Biochemist: The target is the putative uncharacterized protein Rv0095c from Mycobacterium tuberculosis: MLANSREELVEVFDALDADLDRLDEVSFEVLSTPERLRSLERLECLARRLPAAQHTLINQLDTQASEEELGGTLCCALANRLRITKPEAGRRSAEAKP

The starting antibody Fv, numbered sequentially along each chain, is: VH: QVQLQESGPGLVKPSETLSLTCTVSGFSLTSYNLHWVRQAPGKGLEWLGVITKGGKTHYNTPFTSRLTISVDTSKNQFSLKLSSVTAADTAVYYCARSPSSFHRHWGQGTLVTVSS VL: EIVLTQSPDFQSVTPKEKVTITCRASQSVKYRLHWYQQKPDQSPKLLIKHIMLLNSGIPSRFSGSGSGTDFTLTINSLEAEDAATYYCQQWRKGILTFGQGTKLEIK

This is the structural model for those sequences.
Amino acid sequence: MLANSREELVEVFDALDADLDRLDEVSFEVLSTPERLRSLERLECLARRLPAAQHTLINQLDTQASEEELGGTLCCALANRLRITKPEAGRRSAEAKP
Amino acid sequence: QVQLQESGPGLVKPSETLSLTCTVSGFSLTSYNLHWVRQAPGKGLEWLGVITKGGKTHYNTPFTSRLTISVDTSKNQFSLKLSSVTAADTAVYYCARSPSSFHRHWGQGTLVTVSS
Amino acid sequence: EIVLTQSPDFQSVTPKEKVTITCRASQSVKYRLHWYQQKPDQSPKLLIKHIMLLNSGIPSRFSGSGSGTDFTLTINSLEAEDAATYYCQQWRKGILTFGQGTKLEIK
């Protein structure tokens, strides 16, 4: 497979943004109780899939970025950029390790 | 590389139709929402309307009777026509591309002056 | 129509200071609140999408926050090149609207 270009990556994230905007607009009023439960299951599955991409990015930052580029340690950079606590940044960094 | 470029006459007489074209490259016109936005001198940004990737148009309320947005895929262009112009329509006109609800790519803008 | 009201309309600021611009929506815009920078004689430039997400190439001194109807753009340590007009924008219901703009000038 060919490596992704910057433009392709922007398009992937833009498509995700568009689908999330649409999801935010939908009404679930037409759905039955079983259908609403299935929709919750789909959303949970999607939420569980996102960490794989996050782990890849965190690993690449850990191995390839200097502290000068990050503005500090990886944990501090993650906490600041993601607006999470330092303990949570630590947990995500640990989970990202192979 | 994504590019958008507005073109058209810089001067339009009152009561006539303002006609502008946005020529695009680096993407398919049918894959994005295509917007027109304008800015009167010294004023803020004003959204005119959109033609969505499904071909449907939506216009800002003051313009519903005067504005037409259309696409010509064979020429990689989408266009704006604004009828019955007055001096209040003097502005810089921008075309913009949106994947969803924000405008990542903009043309350079073209000034249209409505004057007799 | 959802009206976006920015504050202040104008601010004269000193380099290195922290600058805060607010945007208030007349109705909830959920996550569809975006910020643009426009320098004189230039097209608007997307700074921040979906309240807080920096667009590619935007310096980290810019940040966004807020929810529902009240939103803030912050410039943590102002640089001279940040002198510009800033707009918030939403597109939740049919009609896309911009705030009236906030002009920042350097003292």

Structural biologist: All structures and outcomes here are predicted, not measured, so real binding may differ.

Biochemist: Would you expect heavy-chain P99R/S100M/F102N to help this binder engage the target?

Structural biologist: No, it should hinder engagement. In the starting CDR-H3 loop, P99 rests against target D14, S100 contacts target A18 and hydrogen-bonds to D21, and F102 grazes target D14 and D17. The edited binder cannot be placed reliably, so its contacts are unknown. The starting design remains our baseline.

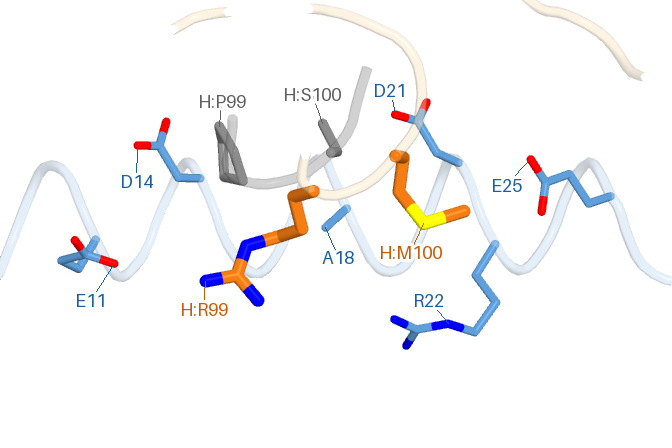
Heavy-chain S100M/P99R near target D14, A18 and D21, with old side chains gray, new ones orange and target residues blue. Only one of the repeated predictions is pictured each time, with dashes for its possible hydrogen bonds; some don't hold up in repeat predictions, and the text doesn't count them.

Biochemist: How does heavy-chain S100F/S101K/R104F change affinity?

Structural biologist: It is predicted to lower it. Both serines originally hydrogen-bond to target D21, while R104 lies against target V10 and forms a salt bridge with D14. No dependable pose emerges, but phenylalanine's side chain can supply neither the hydroxyl nor the charge those acids were using.

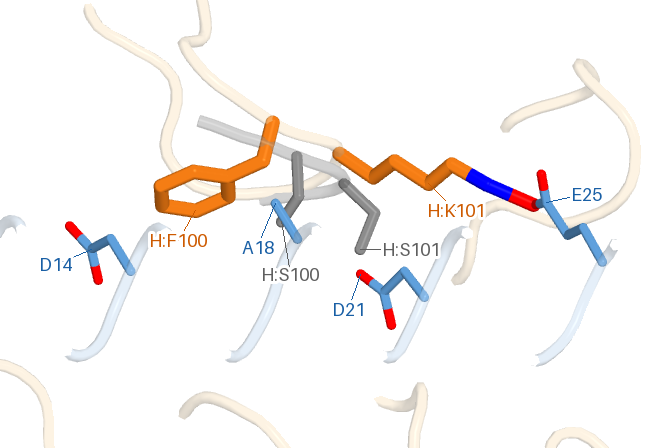
Heavy-chain S100F/S101K beside target D14, A18, D21 and E25.

Biochemist: Does heavy-chain N33H/H103F with light-chain M52N give better affinity than the baseline?

Structural biologist: No, poorer predicted affinity. Of these positions, only light-chain M52 has a steady partner, target R83. The shorter, polar asparagine might give up that packing, though the new arrangement is uncertain and the heavy-chain replacements could act indirectly.

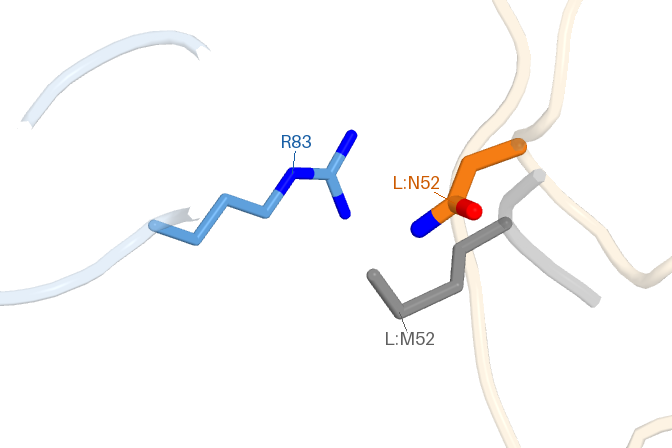
Light-chain M52N beside target R83.

Biochemist: Heavy-chain S100K with light-chain R32K/M52E: keep or toss?

Structural biologist: Toss; modelled binding worsens. This alters heavy-chain S100's bond to target D21, light-chain M52's packing against target R83, and light-chain R32's salt bridges to target D24 and E25. Lysine keeps arginine's charge but lacks its broad, forked tip for spanning neighboring acids. With the pose unresolved, that is only a possible cause.

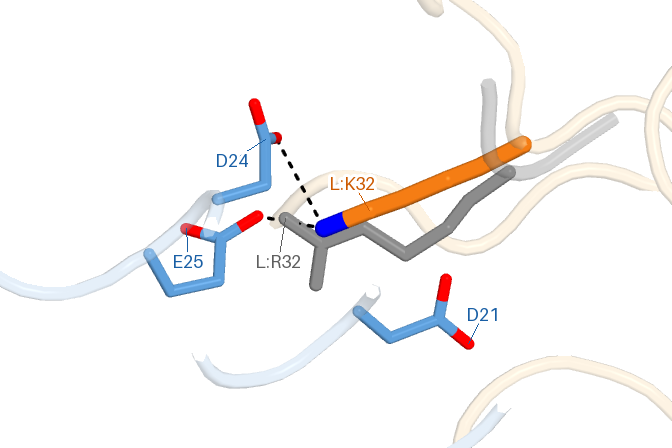
Light-chain R32K with target D21, D24 and E25.

Biochemist: Would heavy-chain P99I with light-chain K30G/R92K help engagement?

Structural biologist: No, the prediction is that it probably hinders it. In the baseline, heavy-chain P99 contacts target D14, light-chain K30 pairs with target D24, and light-chain R92 just brushes target E25. Glycine cannot make that ion pair, but the variant's placement is too uncertain to assign blame.

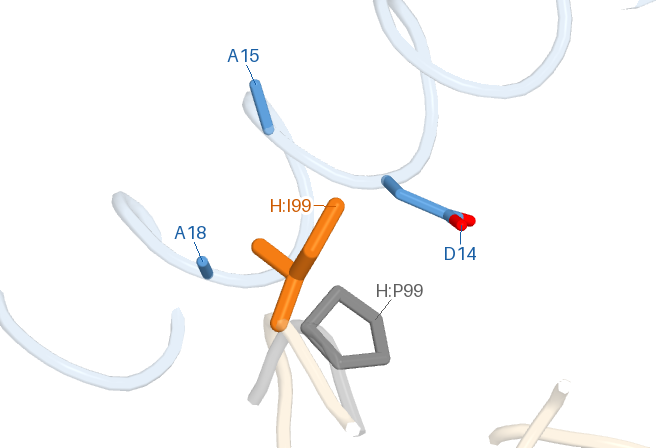
Heavy-chain P99I near target D14, A15 and A18.

Biochemist: What does heavy-chain F102Y with light-chain Y31N/M52W do to affinity?

Structural biologist: It should raise it, and this becomes the baseline. Where phenylalanine hardly reached target D14 and D17, heavy-chain Y102 packs against and hydrogen-bonds to both; its added hydroxyl suits carboxylates. Light-chain W52 lies against target R83, as methionine did, and light-chain position 31 has no steady contact either way. Elsewhere, heavy-chain R104 gains packing with target D14, while light-chain K30 keeps only its salt bridge. The tyrosine is a plausible contributor, but this round doesn't isolate it.

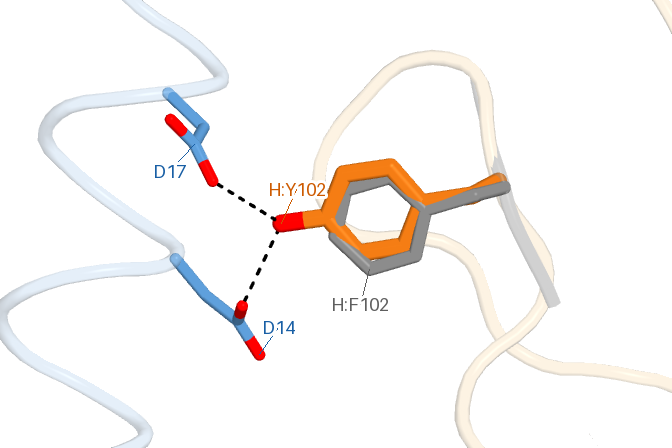
Heavy-chain F102Y with target D14 and D17.

Biochemist: Does heavy-chain K53L/S100I with light-chain K30N improve on that baseline's affinity?

Structural biologist: No, expect poorer affinity. Heavy-chain K53 only skims target A18, but isoleucine removes the serine hydroxyl near target D21, and asparagine removes the charge facing target D24. Those losses may matter, although there is no trustworthy structure to show what follows.

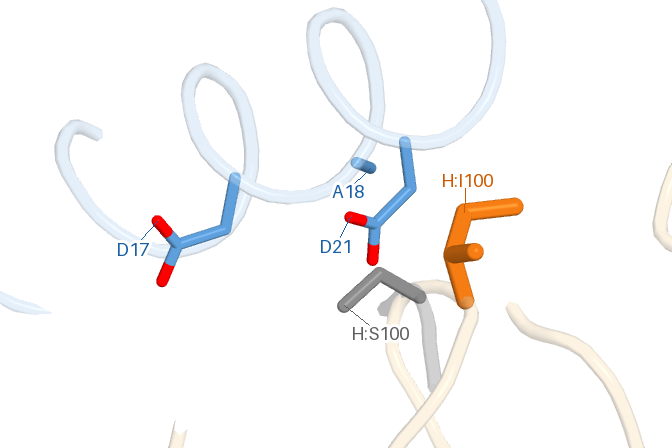
Heavy-chain S100I near target D17, A18 and D21.

Biochemist: Keep or toss heavy-chain P99N/S100N with light-chain K30Q?

Structural biologist: Toss; predicted binding is far worse. The original heavy-chain pair touches target D14, A18 and D21, and the lysine pairs with target D24. Amides can hydrogen-bond, yet this binder finds no convincing position. The old contacts don't explain so large a drop.

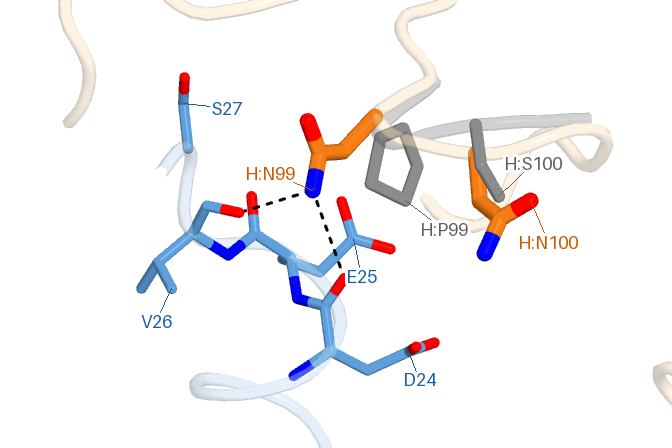
Heavy-chain P99N/S100N near target D24, E25, V26 and S27, with the old binder laid onto the new pose.

Biochemist: Would you expect heavy-chain P99F with light-chain H50N/R92N to help?

Structural biologist: No, computed engagement is about the same, so the baseline stays. Heavy-chain F99 extends proline's contact with target D14 to A15 and A18, and the heavy chain also picks up target E7 and E11. Against that, light-chain N50 mostly loses histidine's contact with target D17, and heavy-chain S100, Y102 and R104 each shed some packing. Light-chain position 92 remains marginal. The gains and losses may cancel.

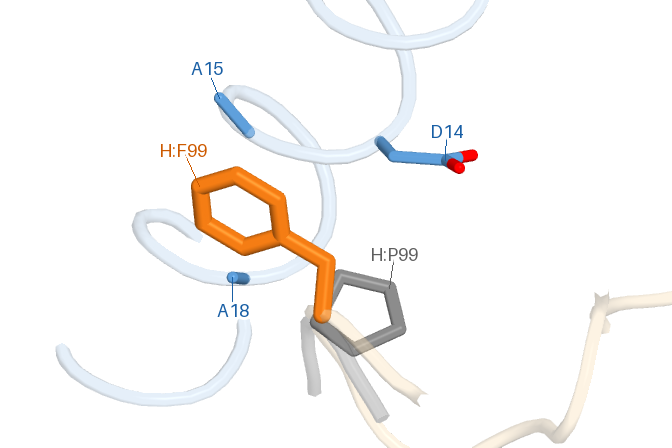
Heavy-chain P99F beside target D14, A15 and A18.

Biochemist: How does heavy-chain G54S/P99R affect affinity?

Structural biologist: It is expected to leave it about unchanged, and isn't carried forward. Heavy-chain position 54 has no steady partner before or after. R99 still contacts target D14, adds A15 and forms a salt bridge with E11. However, heavy-chain S100 loses its hydrogen bond and packing with target D21, which may offset the new ion pair.

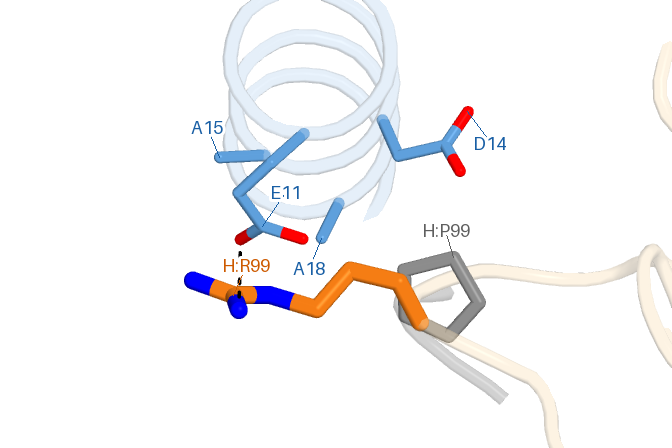
Heavy-chain P99R with target E11, D14, A15 and A18.

Biochemist: Does light-chain K30G/L53E give better affinity than the baseline?

Structural biologist: No, about equal predicted affinity, so the baseline holds. Glycine drops the salt bridge to target D24, and glutamate puts a negative charge near target D17, where leucine had no steady contact. Both look unfavorable, but heavy-chain Y32 and R97 gain a hydrogen bond and a salt bridge, respectively, to target E11, perhaps compensating.

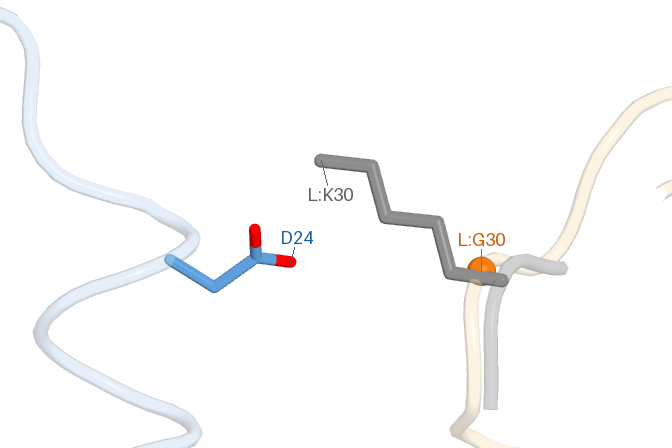
Light-chain K30G beside target D24.

Biochemist: Heavy-chain Y102F with light-chain K30G/R92K: keep or toss?

Structural biologist: Either; modelled binding hardly moves, and we stay with the baseline. Phenylalanine gives up the hydrogen bonds to target D14 and D17, glycine gives up target D24, and light-chain K92 grazes target E25 as arginine did. Heavy-chain S100 also trades target D21 for D17. The contacts don't explain why these losses cost so little.

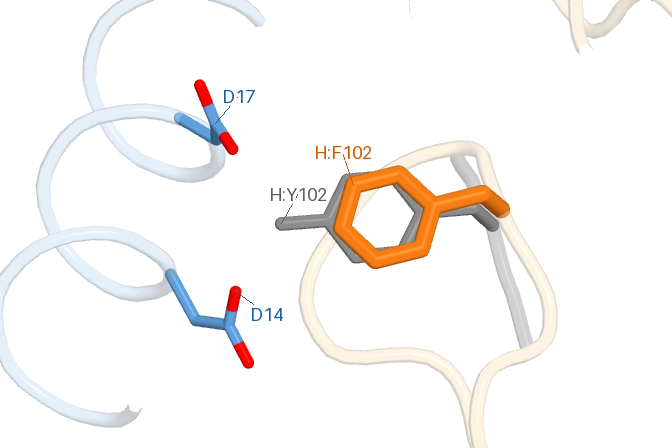
Heavy-chain Y102F with target D14 and D17.

Biochemist: Should heavy-chain S100F/R104N with light-chain R32H help the binder engage?

Structural biologist: No, it should hinder engagement severely. In this baseline, heavy-chain R104 forms a salt bridge with target D14, light-chain R32 bridges target D21 and D24, and heavy-chain S100 also bonds to D21. The variant has no reliable pose. Asparagine is neutral and histidine mostly so, which suggests a poorer match to this acidic surface.

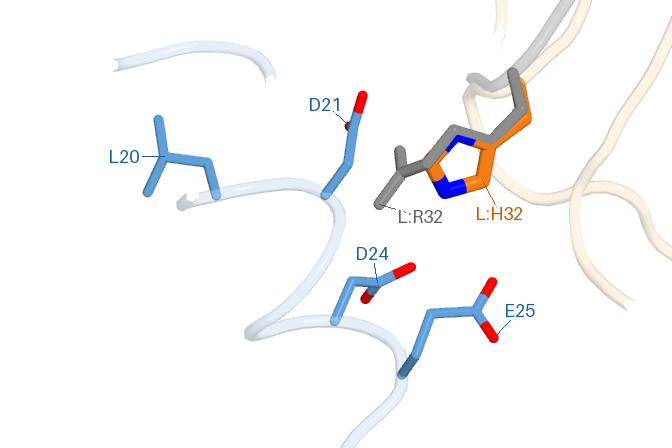
Light-chain R32H near target L20, D21, D24 and E25.

Biochemist: How does heavy-chain P99Y/Y102R with light-chain H50R change affinity?

Structural biologist: It lowers predicted affinity. Heavy-chain Y99 spreads from target D14 onto A15 and A18, and heavy-chain R102 replaces tyrosine's hydrogen bonds with salt bridges to target D14 and D17. Light-chain R50 bridges target D17 and D21, where histidine simply touched D17. Meanwhile, heavy-chain S100 loses its hold on target D21. Perhaps the arginines cost more in crowding and lost hydration than their salt bridges repay.

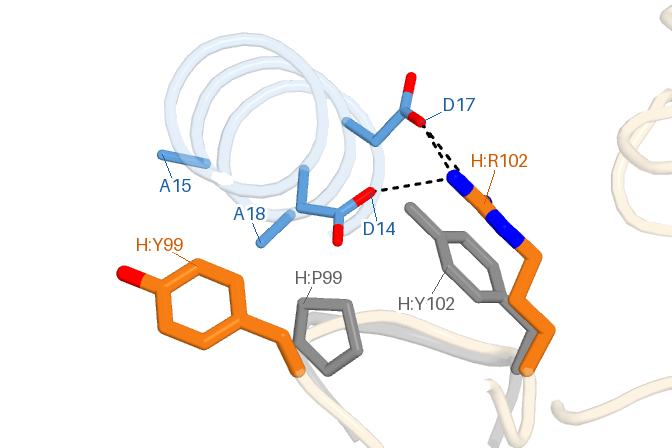
Heavy-chain Y102R/P99Y beside target D14, A15, D17 and A18.

Biochemist: Is affinity better than the baseline's with heavy-chain P99N/R104Y and light-chain R92D?

Structural biologist: No, it is computed to be poorer. The heavy-chain replacements remove the proline against target D14 and the arginine that engages target V10 and D14. Light-chain D92 puts an acid where arginine brushed target E25. Weaker charge complementarity is a reasonable inference, though the new contacts can't be established.

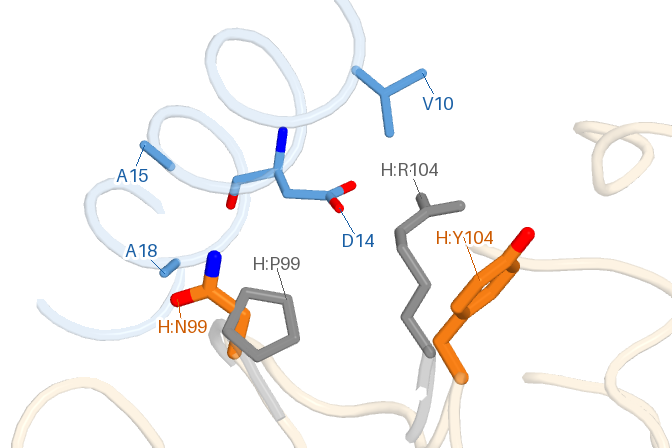
Heavy-chain P99N/R104Y near target V10, D14, A15 and A18.

Biochemist: Heavy-chain P99L/Y102F: keep or toss, binding-wise?

Structural biologist: Keep; predicted binding improves, making this the baseline. Leucine retains proline's contact with target D14 and adds A15, whose methyl group suits a nonpolar partner. Phenylalanine loses tyrosine's hydrogen bonds but still rests on target D14. Among other shifts, heavy-chain Y32 gains a hydrogen bond to target E11, and light-chain K49 loses a salt bridge to target D17. Leucine's fit may help, but it never appears as a lone replacement.

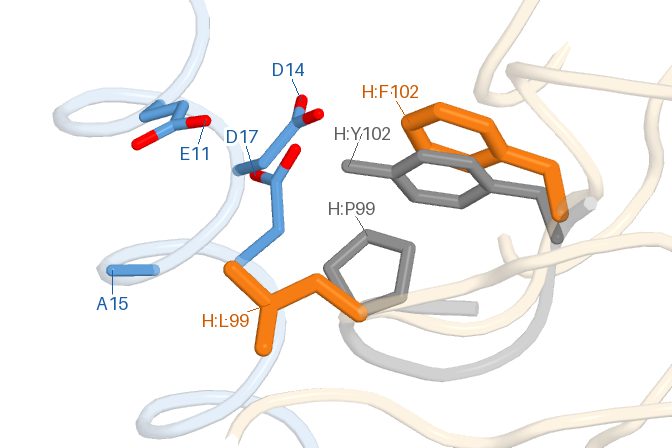
Heavy-chain P99L/Y102F with target E11, D14, A15 and D17.

Biochemist: Would you expect heavy-chain F102Y with light-chain K30R/W52M to help engagement?

Structural biologist: No, it should hinder it. Tyrosine restores the hydrogen bonds to target D14 and D17, arginine keeps the salt bridge to target D24 and adds a bond to its backbone, and methionine still touches target R83. Those contacts don't account for the decline. Losing tryptophan's broad ring against the target arginine is one possibility.

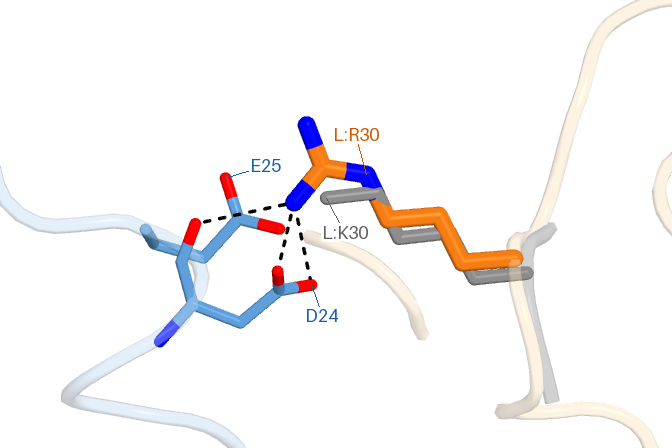
Light-chain K30R beside target D24 and E25.

Biochemist: What happens to affinity with light-chain K30Y/W52Y/K93H?

Structural biologist: It is predicted to fall sharply. In the baseline light chain, K30 pairs with target D24, W52 lies against target R83 and K93 skims target E25. The replacements cut positive charge and shrink the ring at position 52. Either could matter, but no clear binding arrangement emerges.

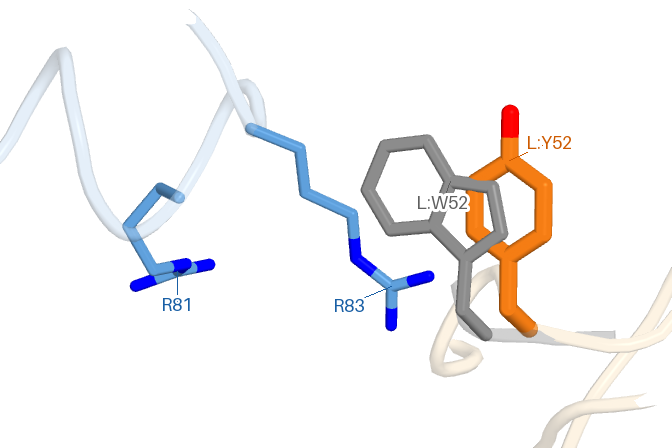
Light-chain W52Y near target R81 and R83.

Biochemist: Does heavy-chain F102Y with light-chain V29L/K30G give better affinity than the baseline?

Structural biologist: Yes, better predicted affinity, so these are carried forward. Heavy-chain Y102 keeps the packing against target D14 and adds hydrogen bonds to D14 and D17, while heavy-chain S101 gains a backbone hydrogen bond to target D21. Light-chain G30 gives up target D24, and light-chain position 29 has no steady contact before or after. Since F102Y also appeared in a losing round, its value may depend on the accompanying replacements.

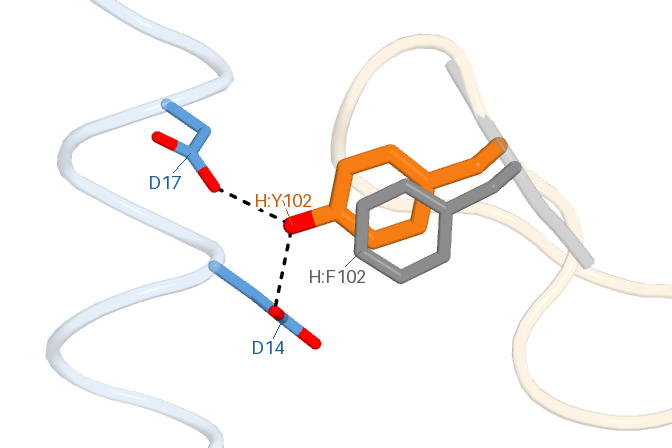
Heavy-chain F102Y beside target D14 and D17.

Biochemist: Which design is best overall?

Structural biologist: That one, predicted to bind far better than the start, with moderate confidence in its interface. It carries heavy-chain P99L/F102Y and light-chain V29L/K30G/Y31N/M52W: VH: QVQLQESGPGLVKPSETLSLTCTVSGFSLTSYNLHWVRQAPGKGLEWLGVITKGGKTHYNTPFTSRLTISVDTSKNQFSLKLSSVTAADTAVYYCARSLSSYHRHWGQGTLVTVSS VL: EIVLTQSPDFQSVTPKEKVTITCRASQSLGNRLHWYQQKPDQSPKLLIKHIWLLNSGIPSRFSGSGSGTDFTLTINSLEAEDAATYYCQQWRKGILTFGQGTKLEIK

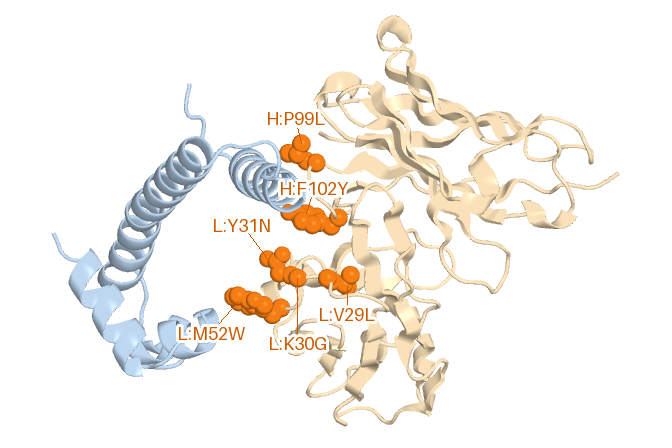
The whole final complex, with the target pale blue, the binder pale orange and side chains that differ from the start as orange spheres.

Biochemist: So what does this target want from a binder?

Structural biologist: The predictions favor well-placed arginines and hydrogen-bond donors along its acidic helical face. Heavy-chain R104 meets target V10 and D14, light-chain R32 spans target D21, D24 and E25, and the small heavy-chain S100 and S101 bond to target D21. Every round replacing either arginine or S100 fares worse, though always with other replacements present. Heavy-chain Y32 offers a hydroxyl to target E11, and Y102 offers one to target D14 and D17, although phenylalanine also serves at 102.

For packing, they favor leucine at heavy-chain 99 against target D14 and A15, histidine at light-chain 50 against target D17, and tryptophan at light-chain 52 against target R83, which also bonds to the backbone of light-chain G64. The salt bridge from light-chain K30 appears dispensable. They argue against enlarging heavy-chain S100, putting asparagine at heavy-chain 99, removing the anchoring arginines, or crowding more around target D17 simply because it is acidic.